Side-chain swaps in a minibinder against a putative pterin-4-alpha-carbinolamine dehydratase

The target is the putative pterin-4-alpha-carbinolamine dehydratase of Rickettsia canadensis.

Target sequence: MTVLSEKKCIPCEGGVPPLEKKEIDKLLAELQNEWQVNELGHLYKKYKFPNFVKALDFANKIAAIAEQEVHHPNLNISWGVCNVEIWTHKINGLTENDFILAAKIESKI

Starting binder: HHVRESEEEGPDGLTLTLTLPMSDDPAYQRENARAYLRWMRRIYDRALRDPKFNHITIQPADEIDENGRPTRRFTATLENLQ

Computed backbone of the complex, before any changes:
């Protein structure tokens, strides 16, 4: 059971350092659900659906979650696919907030 | 006002933007939430209304406006990729 989905994203004022690889690996293991870190160092997952409309519906569900956390992902939507990419722009890296958002998405699909 | 939107049609498709002032003031946060969700719904409706659009990218960017105030700009592109 992941504790991440019960946390709240906190605005990163004053320079929380980027997570190191060991911390990232631990959080990936807690998150599971096929989330990865891509070549840019961003948290990433591809979601598949039967058609374009279902992928769009999903993107709008993510939008509601992202707004509640005030942490917004990169979305790429095509036929039957919604790619979700999450990172913390202020530090050009990953923070716990990125994993919290991913966990909330997983808990509500 | 403080929320800005634009729409531009070009040779590669349709681009919609939304710029939100980033503030800790709850009134701004509530207005931002309504604007963002409405804007996401517009993209949804446009993509469904025009079946040529088969690829959508939505990207946030943190920016500073001309007065030094933080903003978050969202750019959506709706494209017909072959």
């Amino acid at each position: 059971m992941t504790v991440l989905s019960e946390k709240k994203c906190i605005p990163c004022e004053g320079g929380v350092p980027p997570l190191e690889k060991k911390e990232i690996d631990k959080l990936l293991a807690e998150l599971q659900n096929e989330w990865q870190v891509n070549e840019l160092g961003h948290l990433y997952k591809k979601y598949k659906f039967p058609n374009f409309v279902k992928a769009l519906d999903f993107a709008n569900k993510i939008a509601a979650i992202a707004e509640q956390e005030v942490h917004h992902p990169n979305l790429n939507i095509s036929w039957g696919v919604c790619n979700v990419e999450i990172w913390t722009h202020k530090i050009n890296g990953l923070t716990e907030n990125d994993f919290i958002l991913a966990a909330k998405i997983e808990s509500k699909i | 006002h403080h929320v800005r939107e634009s729409e531009e049609e070009g040779p590669d498709g349709l681009t919609l933007t939304l710029t939100l002032p980033m503030s800790d003031d709850p009134a701004y946060q509530r207005e931002n939430a309504r604007a963002y969700l409405r804007w996401m719904r517009r993209i949804y409706d446009r993509a469904l209304r025009d079946p040529k659009f088969n690829h959508i990218t939505i990207q946030p960017a943190d920016e500073i406006d001309e007065n030094g105030r933080p903003t978050r700009r969202f750019t959506a592109t709706l494209e017909n990729l072959q």

All structures and outcomes here are computed predictions, not measurements, and real binding may differ.

The first candidate swaps A33→K and M40→N in the binder's helix and H55→T in its third strand. The old residues meet target E67, A63 and N76 respectively, the last through a hydrogen bond. Predicted binding is weaker, so the start stays. K33 and N40 keep the same partners, but T55 loses the hydrogen bond. A short polar asparagine may also cover target A63 poorly, though no swap is tested alone.

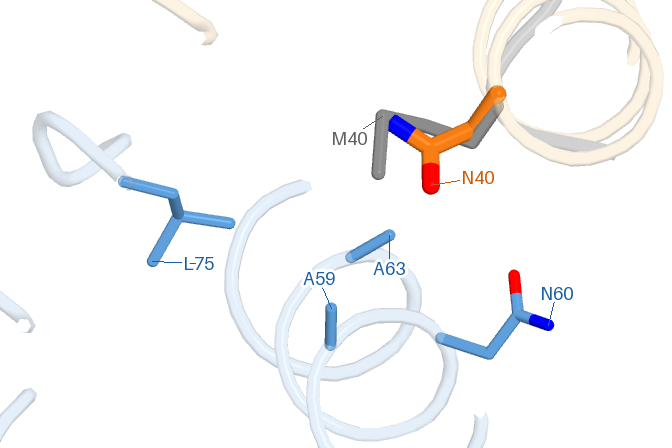
M40→N by target A59, N60, A63 and L75, with the old side chain gray, the new one orange and the target blue. In every panel, a dashed line is a polar contact in that particular model; the discussion ignores those that don't recur across predictions.

Next come Y36→N in the helix, where tyrosine lies against target A63, E67 and H72, and F53→N in a loop that grazes target F52. This candidate comes out ahead in the prediction and becomes the best design so far. N36 hydrogen-bonds to target E67, while N53 makes no lasting contact. The new bond may help, as may shifted contacts along the helix.

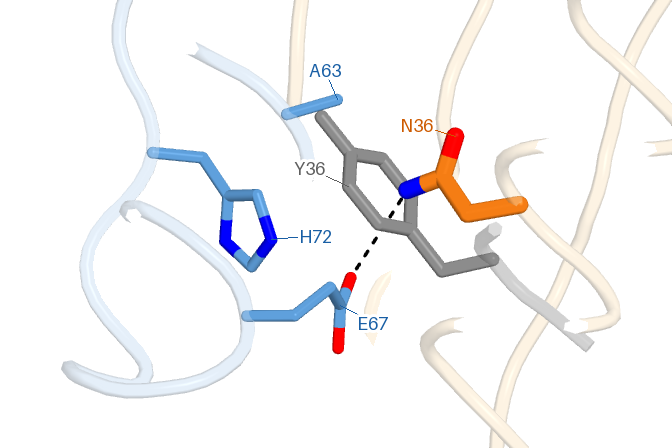
Y36→N beside target A63, E67 and H72.

In the third strand, H55→S and Q59→E replace residues resting on target S78 and N74 respectively. Predicted affinity is about the same, and neither is kept. S55 hydrogen-bonds to target N76 and E59 still meets N74, which suggests an even trade.

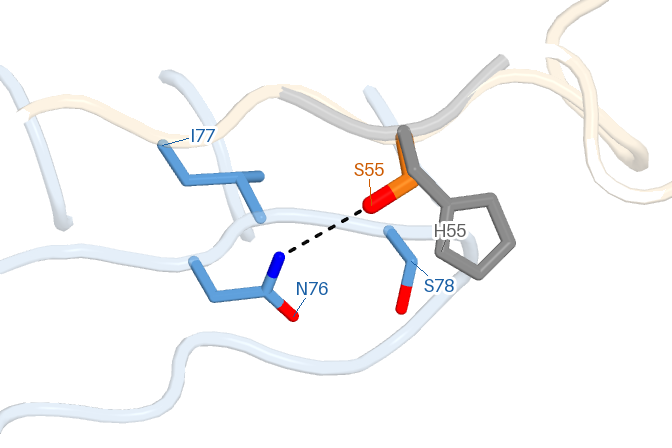
H55→S near target N76, I77 and S78.

Another candidate combines N36→Y, Y44→R and I56→V. In the helix, N36 hydrogen-bonds to target E67 and Y44 to target L56 and N60, while strand residue I56 touches target F52 and pairs with the I77 backbone. Predicted affinity increases, and all three are carried forward. Y36 again spans target A63, E67 and H72, and V56 keeps the backbone pairing while leaning on target L56 and I77. R44 lies along target L56 and forms a salt bridge with D57. Arginine's long stem and charged tip plausibly suit a greasy residue beside an acid, but the credit can't be divided.

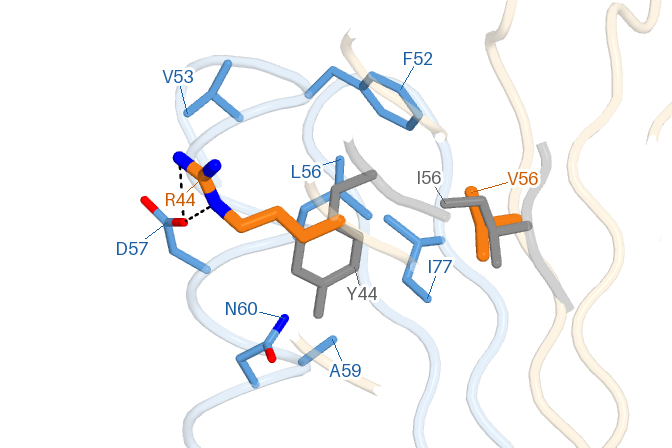
I56→V and Y44→R among target F52, L56, D57, N60 and I77.

Two loop swaps follow: N53→F, where asparagine skims target F52, and N67→Q, at a site without steady contact. The predicted effect is neutral, and both are set aside. The new residues engage the target no more than the old ones, which probably explains it.

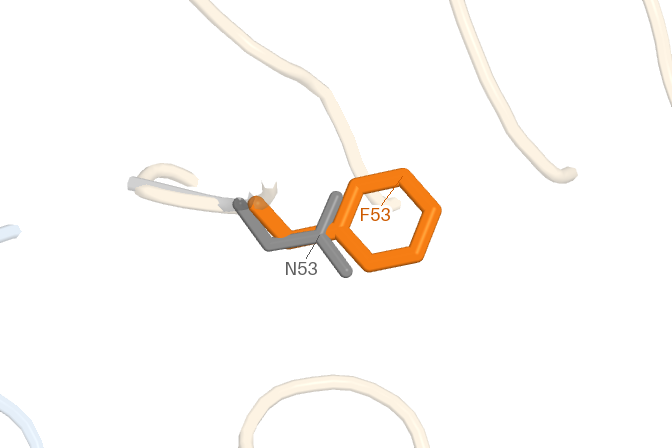
N53→F, with no target residue near enough to draw.

N54→L and T57→N alter the third strand, where N54 lightly touches target F52 and I77 through W79, and T57 brushes target L75 and N76. The modelled interaction gets weaker, so the pair is dropped. L54 settles against target F52, and N57 hydrogen-bonds to target N74, L75 and N76. However, binder I58 and P60 lose packing against target L75 and N74, so the new bonds may come at the expense of the strand's fit.

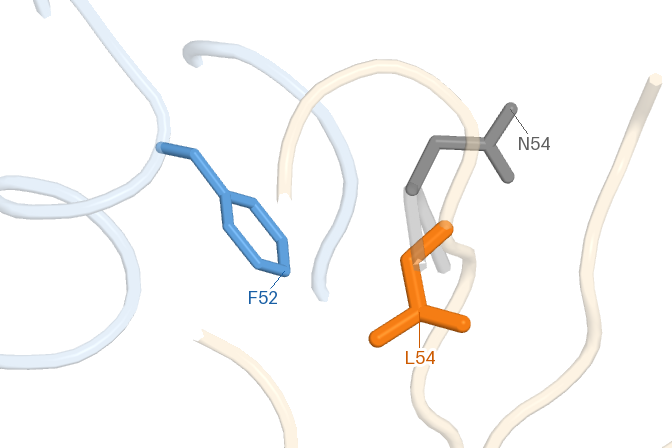
N54→L next to target F52.

Y36→V replaces the ring spanning target A63, E67 and H72, and T57→Q lengthens a residue that grazes target L75 and N76. The prediction hardly moves, and the best design so far stands. V36 reaches only target E67, and Q57 remains peripheral. The ring's wider coverage appears dispensable.

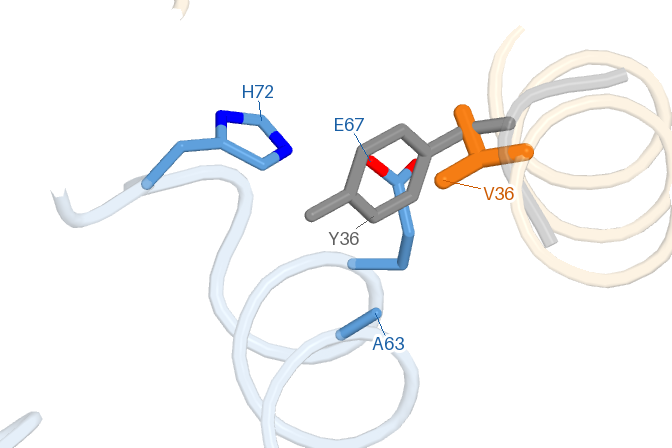
Y36→V with target A63, E67 and H72.

The same tyrosine changes in Y36→T, together with L48→F farther along the helix, where leucine nestles against target F52, V53 and L56. Predicted binding is much weaker, and neither is kept. T36 hydrogen-bonds to target E67, while F48 loses target F52 and neighboring binder A47 loses target L56. Since other small residues are tolerated at binder position 36, the likelier cause is a bulky ring fitting poorly at 48.

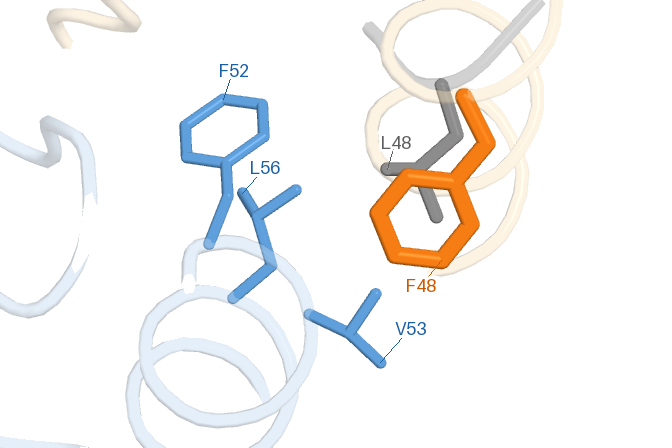
L48→F facing target F52, V53 and L56.

R44→Y and Q59→H replace the helix arginine that meets target L56 and D57 and the strand glutamine on target N74. This candidate comes out far behind in the prediction and is discarded. Y44 hydrogen-bonds to target D57 but cannot pair with its charge, and H59 scarcely reaches target N74. Losing the salt bridge is a plausible cause, though the looser strand contact may contribute.

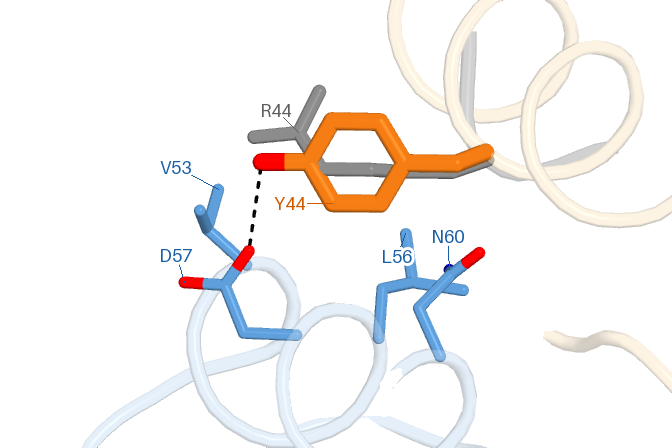
R44→Y alongside target V53, L56, D57 and N60.

The next candidate carries L48→V, R49→A, N53→F and H55→S. L48 sits against target F52, V53 and L56, its helix neighbor R49 has no steady partner, N53 grazes target F52, and H55 hydrogen-bonds to target N76. Predicted affinity is essentially unchanged, and the set is not adopted. V48 retains only target V53, A49 and F53 add nothing, and S55 loses the bond. Binder T57 now bonds to target N76, perhaps compensating.

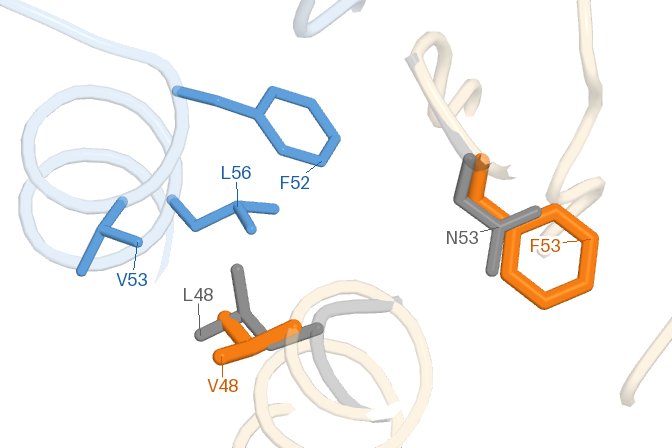
L48→V and N53→F, with target F52, V53 and L56.

H55→M replaces that same partner of target N76, while F74→I changes a fourth-strand residue resting on target H72. The modelled interaction holds level, and neither is retained. M55 makes only glancing contacts, but binder T57 again picks up target N76. I74 still meets target H72, so an aromatic ring seems unnecessary there.

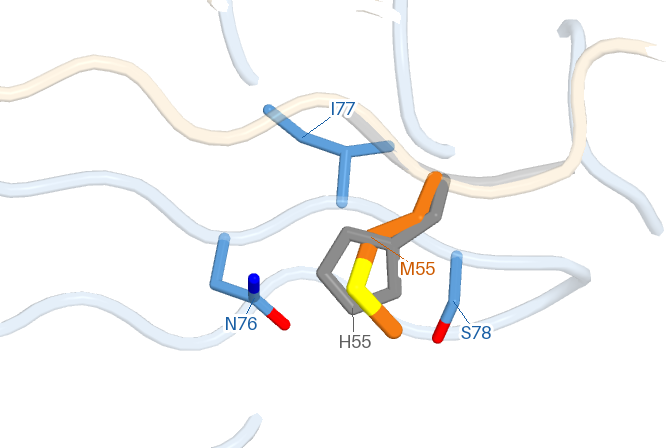
H55→M by target N76, I77 and S78.

Q29→R, at a helix position just brushing target E67, now joins L48→V, N53→F and H55→S. As before, L48 touches target F52, V53 and L56, N53 skims F52, and H55 bonds to target N76. The predicted effect is slightly positive, making this the best design so far. R29 reaches target V70, and the other three behave as they did alongside R49→A. That set was neutral, so the arginine's reach probably supplies the small gain.

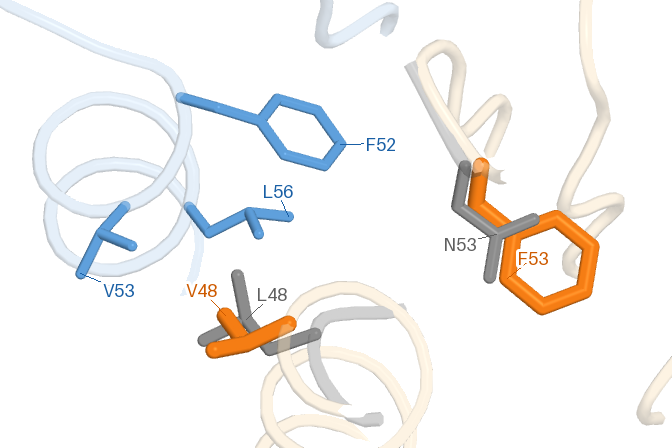
L48→V and N53→F shown with target F52, V53 and L56.

T19→I changes a second-strand residue with no lasting contact, and V48→I enlarges the valine on target V53. Predicted binding is similar, so neither is taken up. I19 stays off the target, while I48 adds target L56. Binder position 48 seems to accept valine, leucine and isoleucine about equally.

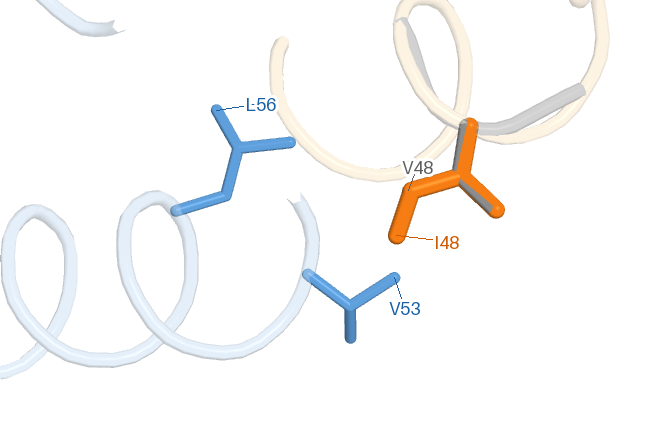
V48→I against target V53 and L56.

F53→W, V56→I, I58→M and F74→T come together. F53 grazes target F52, V56 touches target L56 and I77, I58 pairs with the target L75 backbone, and F74 rests on target H72. Predicted affinity decreases, and all four are dropped. W53 stays peripheral, M58 adds packing against target L75, and the backbone pairing survives. I56 shifts from target L56 to F52, and T74 loses target H72. Either change could account for the decline.

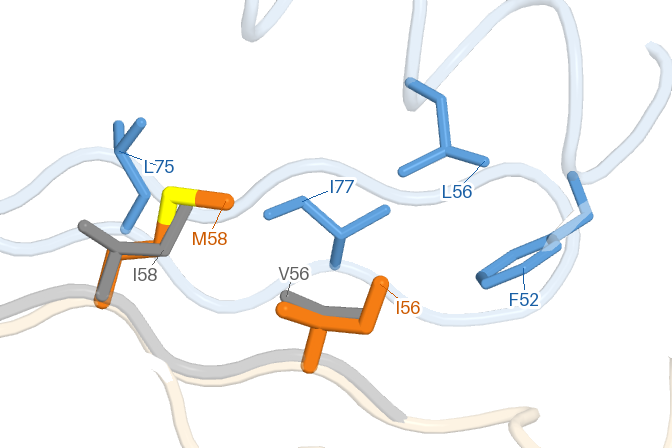
V56→I and I58→M among target F52, L56, L75 and I77.

Another combination is G13→S, R29→K, V56→I and D62→E. G13 in the second strand has no steady partner, R29 meets target V70, V56 touches target L56 and I77, and D62 in the third strand skims target K90. The predicted effect is negative, and the swaps are not kept. S13, K29 and E62 make no stable contact. I56 again turns toward target F52 while binder A47 loses target L56, hinting that valine fits better, though losing the V70 contact may also matter.

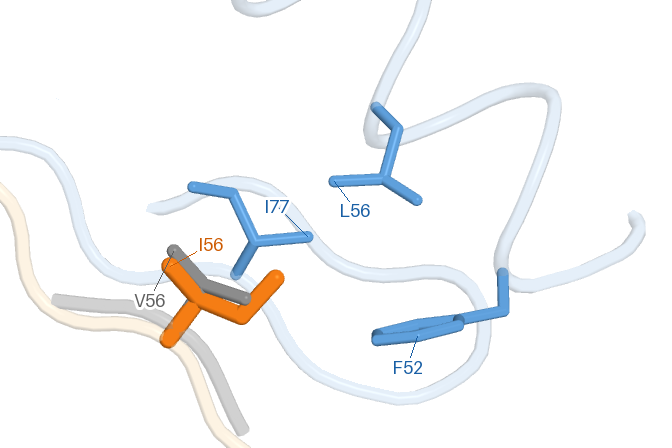
V56→I near target F52, L56 and I77.

The best design overall differs from the start by Q29→R, Y44→R, L48→V, H55→S and I56→V. Its predicted binding is much stronger than the start's, and its interface is modelled with confidence.

Final binder: HHVRESEEEGPDGLTLTLTLPMSDDPAYRRENARAYLRWMRRIRDRAVRDPKFNSVTIQPADEIDENGRPTRRFTATLENLQ

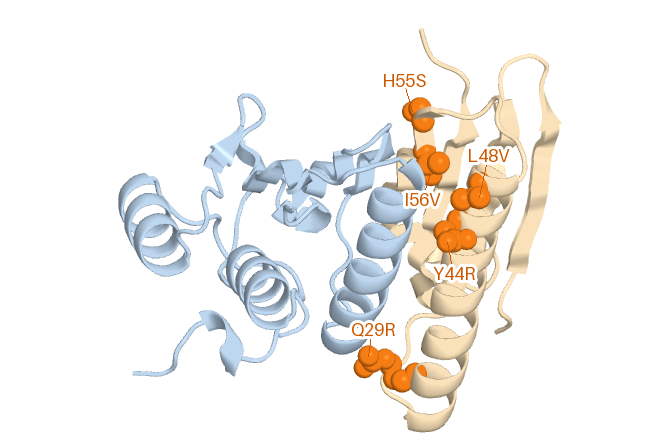
The final complex, with the target pale blue, the binder pale orange and side chains that differ from the start as orange spheres.

The predictions favor a binder that pairs a strand with the target's backbone and lays a helix beside it. Binder positions 56 and 58 make the backbone bonds to target I77 and L75, with valine apparently preferred at 56. Binder T57, Q59 and P60 extend that contact over target H72 through N74 and N76, while binder R72 and a hydrophobic residue at 74 hold target H72.

On the helix, the favored pattern is arginine at 44 opposite target D57, nonpolar L37 and M40 over target A63, and A47 plus a modest aliphatic residue at 48 against the target's F52, V53 and L56 patch. Arginine at 29 may add a little by reaching target V70. Binder positions 36, 53 and 55 tolerate varied side chains. Judging from swaps made in combination, the predictions argue against an aromatic ring at 48, losing the charge at 44, small polar residues at 40 or 74, and extra strand hydrogen bonds that cost existing packing.